The target is the flagellar protein FliJ from Flavobacteriaceae. The site is a largely hydrophobic patch formed by two helical segments, with polar residues at its edges and the C-terminal tail alongside. An 81-residue minibinder covers it with its second and third helices and the loop between them.

Target sequence: MKIELPYKINVHRKLCIKKDIIELNQWIDTLSALNIELEQLKLIEKQLLKNSMIETNLLGLRRKNTLVMGMLCKYEQELNTEFEYGAKEYDGLRAKEHEKKRDVFTALGQEFIQLKQMIYHNLLKYQRR

Starting binder: GAEEIIRKIEKVLEENAALLKELYEQSPEDPDVLDLIDLHEAIVSLLKIFGPAKDEKILQAILDIALDFQDEILEVRRKLN

Folding the sequences together gives this model.
């Protein structure tokens, strides 16, 4: 039978993991919204812009969004299990793992912004000619 | 301003939707009509994605695209009569 963590350390652990879960759920919601917007951008490219470079970037970003979503959903299961059944103090290694996930999520968001800026400039350039 | 351009875009999109509804009812399997409906949905998506920023340059571009599209719808209608 394992000796449980001291009360204050266990409360702190659960609060930290809960905070990470809340942020993670926000990331998952954001990626779900990105998928919907990517479908609309795909329609715009296919029907209006007809630009193979934009098409390639849209396909790649859709694929990456799917892979990152899978990674984050797996991470969510890991955090839920640790919240309920974990017996380890919340430490720097836990925080670094969460930061690595945040970096992956943030990088994907930056790629999406760059793609929308590319589409914006193509629309303006086309109309000016 | 931006709100006036949006109002113009919405009016043109409504006119185009009505024209496309007539064409679809007459020729629901015509590939040119179906392509026009897909293009209409793309232009509606442009307004949804880029309209909230109230950027007059992009809004004017969308209006011009919608007007050019209306000419294309009318050309297809003439060919189907």
């Amino acid at each position: 039978m394992k000796i449980e963590l001291p009360y204050k350390i266990n409360v702190h652990r659960k609060l930290c993991i809960k905070k990470d879960i809340i942020e993670l759920n926000q990331w998952i919601d954001t990626l779900s919204a990105l998928n919907i917007e990517l479908e609309q951008l795909k329609l715009i490219e296919k029907q209006l812009l007809k630009n193979s470079m934009i098409e390639t970037n849209l396909l790649g970003l859709r694929r990456k969004n799917t892979l990152v979503m899978g990674m984050l959903c797996k991470y969510e299961q890991e955090l839920n299990t640790e919240f309920e059944y974990g017996a380890k103090e919340y430490d720097g290694l836990r925080a670094k793992e969460h930061e690595k996930k945040r970096d992956v999520f943030t990088a994907l968001g930056q790629e999406f912004i760059q793609l929308k800026q590319m589409i914006y400039h193509n629309l303006l350039k086309y109309q000016r000619r | 301003g931006a709100e006036e351009i949006i109002r113009k875009i919405e009016k043109v999109l409504e006119e185009n939707a009505a024209l496309l509804k007539e064409l679809y009812e007459q020729s629901p399997e015509d590939p040119d009509v179906l392509d026009l409906i897909d293009l209409h949905e793309a232009i509606v998506s442009l307004l949804k994605i880029f309209g909230p920023a109230k950027d007059e340059k992009i809004l004017q571009a969308i209006l011009d695209i919608a007007l050019d599209f209306q000419d294309e719808i009318l050309e297809v209608r003439r060919k189907l009569n």

All structures and binding outcomes here are computational estimates, and none has been measured. Each mutant carries one binder substitution and is compared with the parent sequence, meaning the best design up to that point.

I58W, in helix 3, makes the modelled interaction much weaker. The isoleucine rests against target Y120 and L123, whereas the tryptophan mutant cannot be placed reliably on the target. The indole is probably too bulky for that space, and I58 stays.

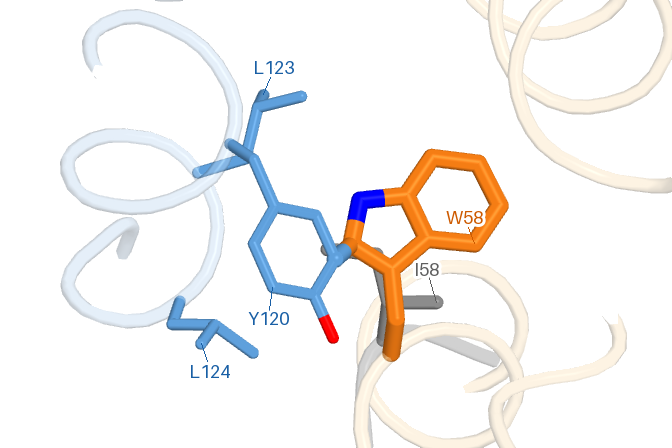
I58W near target Y120, L123 and L124, with the old side chain in gray, the new one in orange and target residues in blue. The close-ups each come from a single predicted structure, whose polar contacts are dashed; the description keeps to bonds found in a majority of the models.

D55E, in the loop, leaves the modelled interaction about the same. Aspartate both hydrogen-bonds to target Y120 and lies against it, while the longer glutamate keeps only the hydrogen bond. That bond seems to be the part that matters. The parent sequence keeps D55.

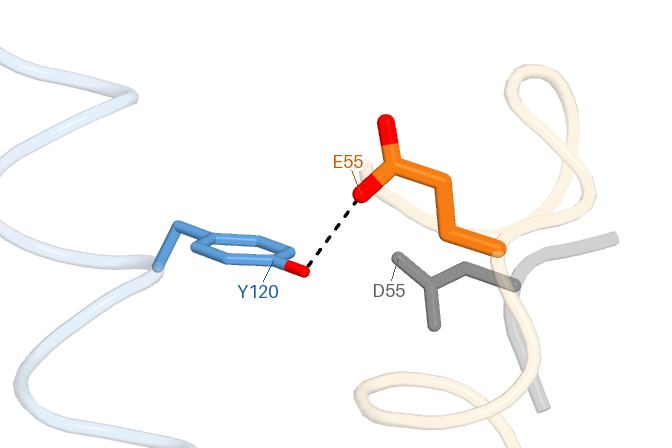
D55E beside target Y120.

With E41K, in helix 2, the modelled interaction gets much stronger. Either side chain only grazes target L43, so the local contacts don't explain the gain. The differences are on helix 3: binder A61 leaves target Q127, D64 meets target Y126 and R128, and D68 hydrogen-bonds to Y126. Reversing a charge on this acidic binder may change how it sits against the tail. This mutant becomes the parent sequence.

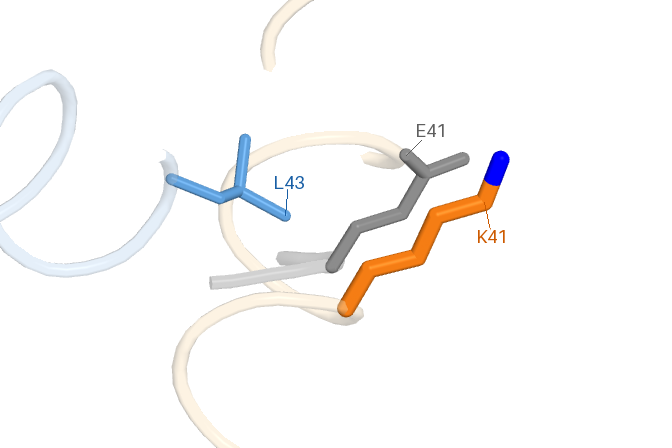
E41K with target L43.

L46R weakens the modelled interaction sharply. This helix 2 leucine sits among target I44, L48 and L123, and with arginine there is no dependable bound arrangement. The likely cost is burying a long, charged side chain in the middle of a hydrophobic patch, and the substitution is dropped.

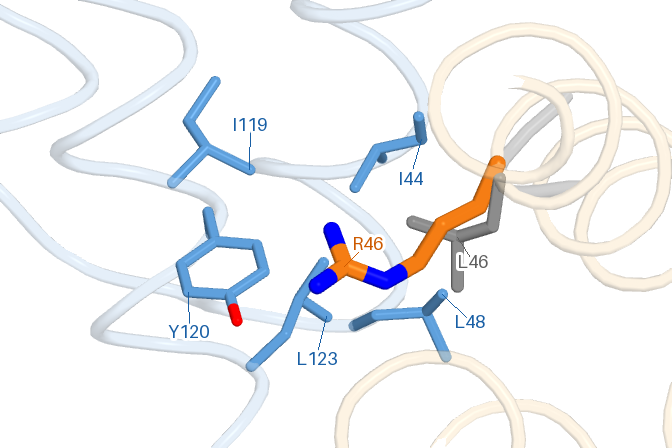
L46R overlaid on the parent's pose, with target I44, L48, I119, Y120 and L123.

The modelled interaction is also far weaker with D55Y. Tyrosine gives up the hydrogen bond to target Y120 and hardly reaches that residue. Binder I58 also loses target L124, and D64 loses the tail, although binder E72 gains a salt bridge to target R128. Since glutamate is tolerated, position 55 appears to want a carboxylate, and D55 stays.

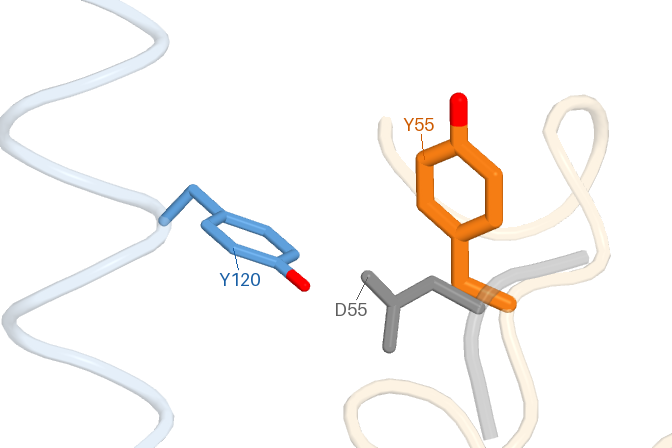
D55Y next to target Y120.

K41G gives a weaker modelled interaction. Glycine, like lysine, makes only marginal contact with target L43, but the tail contacts of binder D64 and D68 disappear, and binder E72 pairs with target R128 instead. So simply removing the original glutamate seems insufficient. Lysine's charge, its better helix propensity or both may contribute, and K41 is retained.

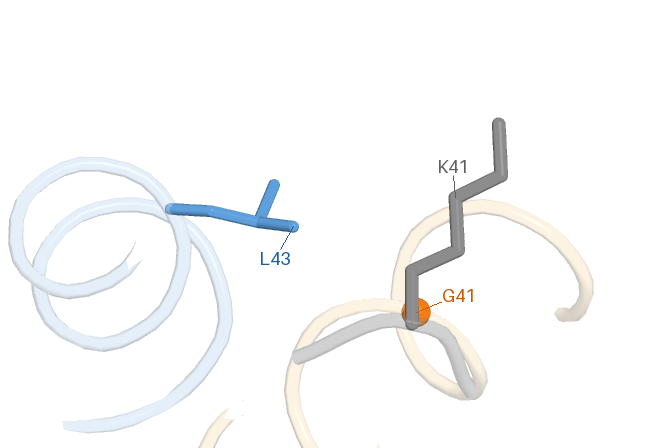
K41G alongside target L43.

On helix 3, K57E makes the modelled interaction weaker. Glutamate actually sits against target L124, which lysine only brushes. Yet binder D64 and D68 again lose their hold on the tail while the E72 salt bridge to target R128 appears. That looks like a poor trade, and the parent sequence keeps K57.

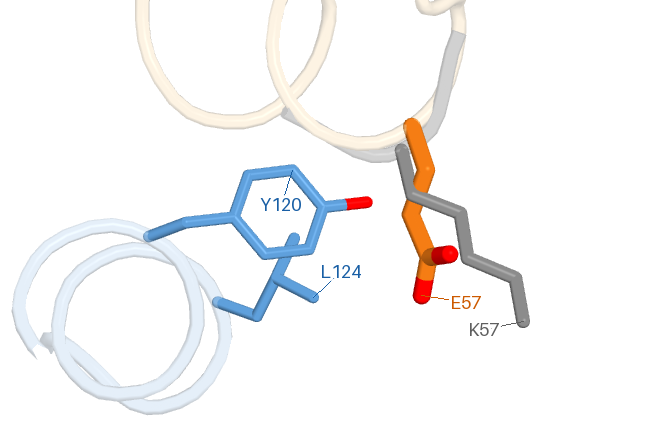
K57E with target Y120 and L124.

I43V makes no appreciable difference to the modelled interaction. Both side chains at this helix 2 position just skim target L48, so there is presumably little to lose by removing one carbon. Isoleucine stays.

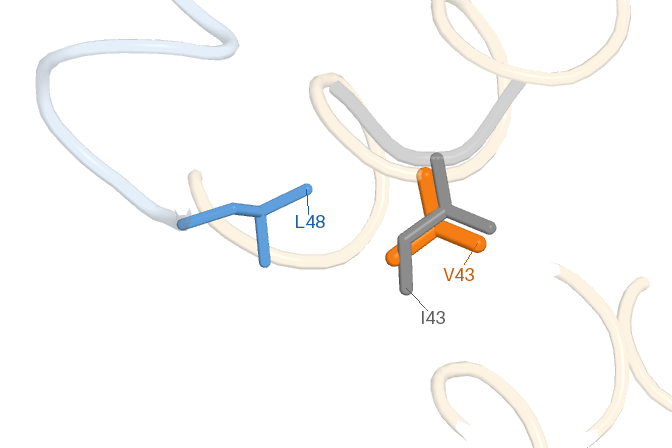
I43V near target L48.

S45Y, in helix 2, strengthens the modelled interaction. Serine contacts target Q40 and I44, while tyrosine stretches across E37, Q40 and L41 and hydrogen-bonds to E37. Binder A42 also gains a backbone hydrogen bond with target Q40, though binder L39 and L46 lose target L48 and binder I49 loses target E37. A ring with a polar tip plausibly suits this partly polar edge. Y45 joins K41 in the parent sequence.

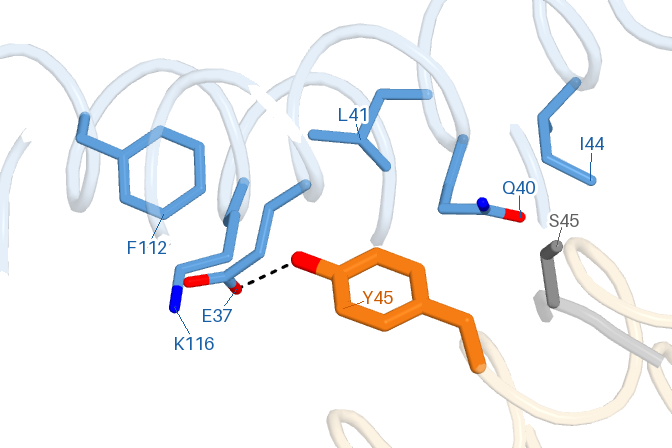
S45Y among target E37, Q40, L41 and I44.

With I58R, the modelled interaction becomes far weaker. Isoleucine nestles against target Y120, L123 and L124, and the arginine mutant yields no trustworthy placement. Taken with the tryptophan result, this suggests a need for a compact hydrophobic side chain, so I58 remains.

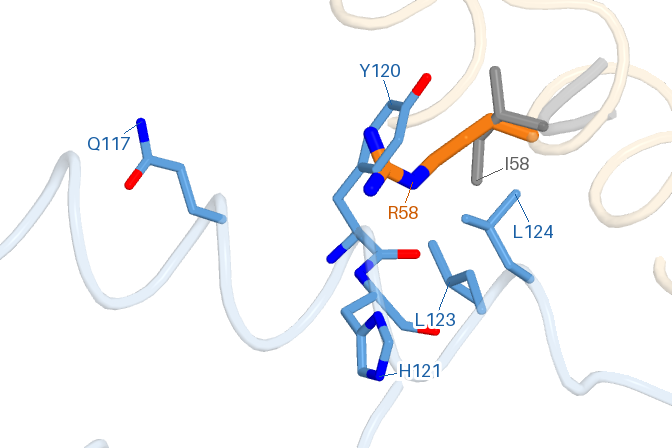
I58R overlaid on the parent's pose, with target Q117, Y120, H121, L123 and L124.

A61G greatly weakens the modelled interaction. Alanine and glycine both sit at the limit of contact with target L123 and Y126. Elsewhere, binder D55 eases off target Y120, while binder L39 and I43 pick up target L43 and L48, respectively. These shifts don't account for so large a loss. Glycine may destabilize helix 3, and the alanine is kept.

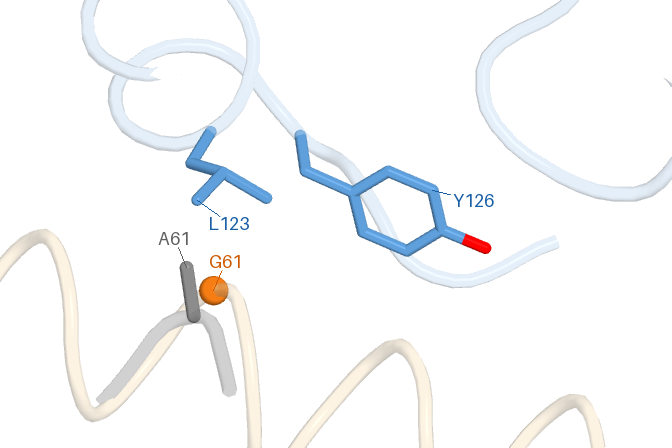
A61G opposite target L123 and Y126.

The modelled interaction holds roughly steady with L67E, further along helix 3. Leucine lies against target R128, and glutamate forms a salt bridge with it instead. Binder D64 also gains a salt bridge to R128, but binder D71 loses its own. The arginine seems mostly to exchange partners, and the substitution is not carried forward.

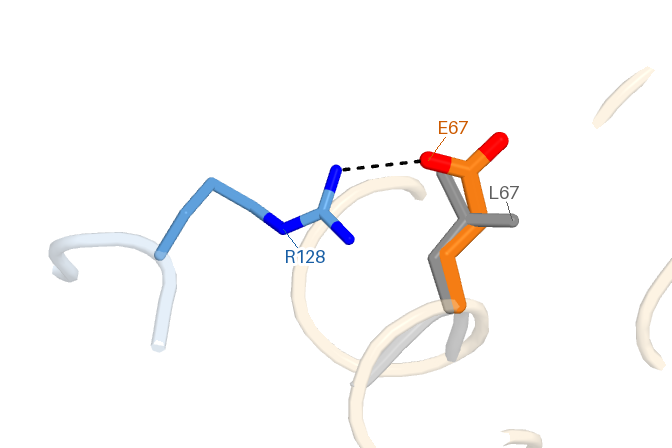
L67E beside target R128.

A42I, in helix 2, produces a much weaker modelled interaction. Alanine fits against target Q40, L43 and I44, with a backbone hydrogen bond to Q40. Isoleucine reaches target Q47 but loses Q40 altogether, while binder L39 loses Q47 and Y45 loses target L41. The larger, branched side chain probably disturbs the close approach of the helices, so A42 stays.

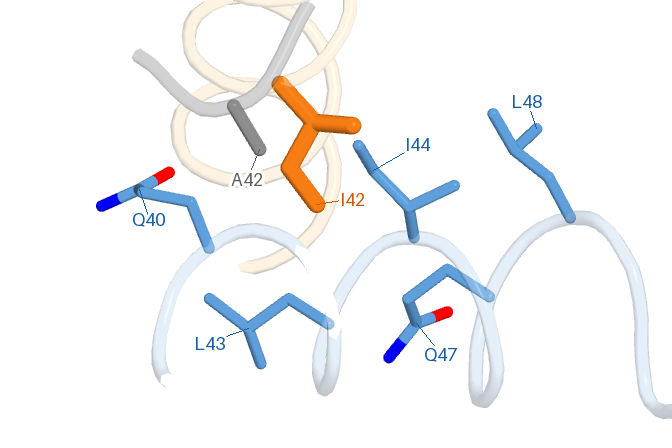
A42I with target Q40, L43, I44, Q47 and L48.

Y45A makes the modelled interaction weaker. Alanine touches target Q40 and I44, as serine does, and both the hydrogen bond to target E37 and the one from binder A42 to target Q40 are gone. With both small residues trailing tyrosine, its reach looks useful, and Y45 is kept.

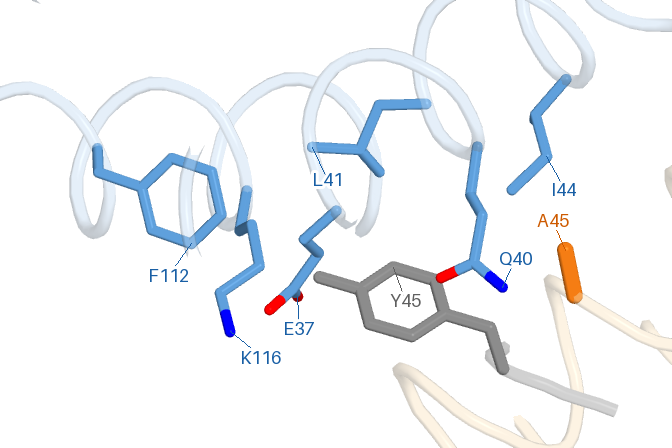
Y45A near target E37, Q40, L41 and I44.

For I65Y, in helix 3, the modelled interaction is a great deal weaker. Tyrosine keeps isoleucine's contacts with target L48 and Y126 and even adds L123. However, binder D68 loses a hydrogen bond to the backbone of target R129, and D55 sits less closely on target Y120. The ring may crowd the interface or bury its hydroxyl without a partner, though the contacts don't settle this. I65 remains.

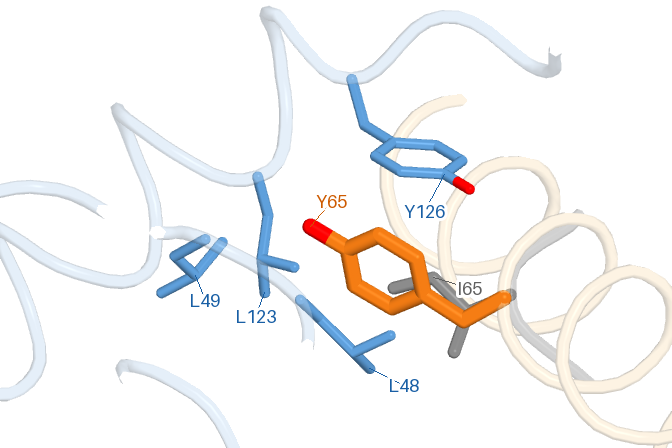
I65Y among target L48, L49, L123 and Y126.

L46A makes the modelled interaction stronger. Leucine touches target I44 and L123, and alanine keeps only I44. Around it, binder L39 regains target L48, and A42 moves from target Q40 and I44 to Q47 and L48, giving up its backbone hydrogen bond. A small nonpolar residue may let helix 2 settle more comfortably, which also fits the poor result with arginine. The substitution is carried forward.

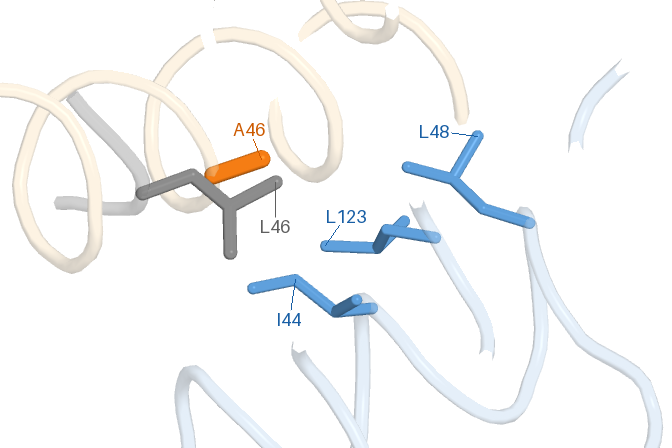
L46A with target I44, L48 and L123.

The best design overall combines E41K, S45Y and L46A. Its modelled interaction is much stronger than the starting binder's, and its interface is predicted with confidence.

Final binder: GAEEIIRKIEKVLEENAALLKELYEQSPEDPDVLDLIDLHKAIVYALKIFGPAKDEKILQAILDIALDFQDEILEVRRKLN

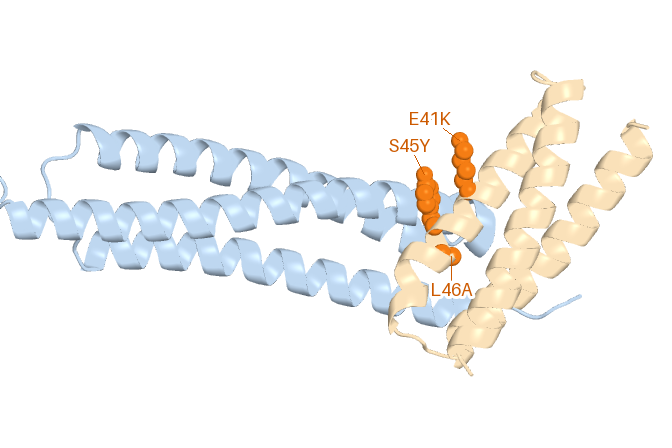
The whole final complex, with the target in pale blue, the binder in pale orange and the side chains that differ from the start as orange spheres.

Against this target, the predictions favor a hydrophobic face with carefully sized side chains. On binder helix 2, that means alanine at 42 and 46 and tyrosine at 45. In the final model Y45 lies on target Q40, L43 and I44 without its E37 hydrogen bond, so the ring's surface may matter more than that bond. Binder L39, I49 and F50 complete the face, though they are not varied here. On the loop and helix 3, the favored residues are a carboxylate at 55 for target Y120, isoleucine at 58 and 65, and alanine at 61.

At the edge, the predictions favor keeping binder D64 and D68 against target Y126 and R128, an arrangement that accompanies lysine at 41 and 57. They disfavor extra bulk at 42, 58 or 65, arginine at 46 or 58, tyrosine at 55, glutamate at 41 or 57, and glycine at the helical positions 41 and 61.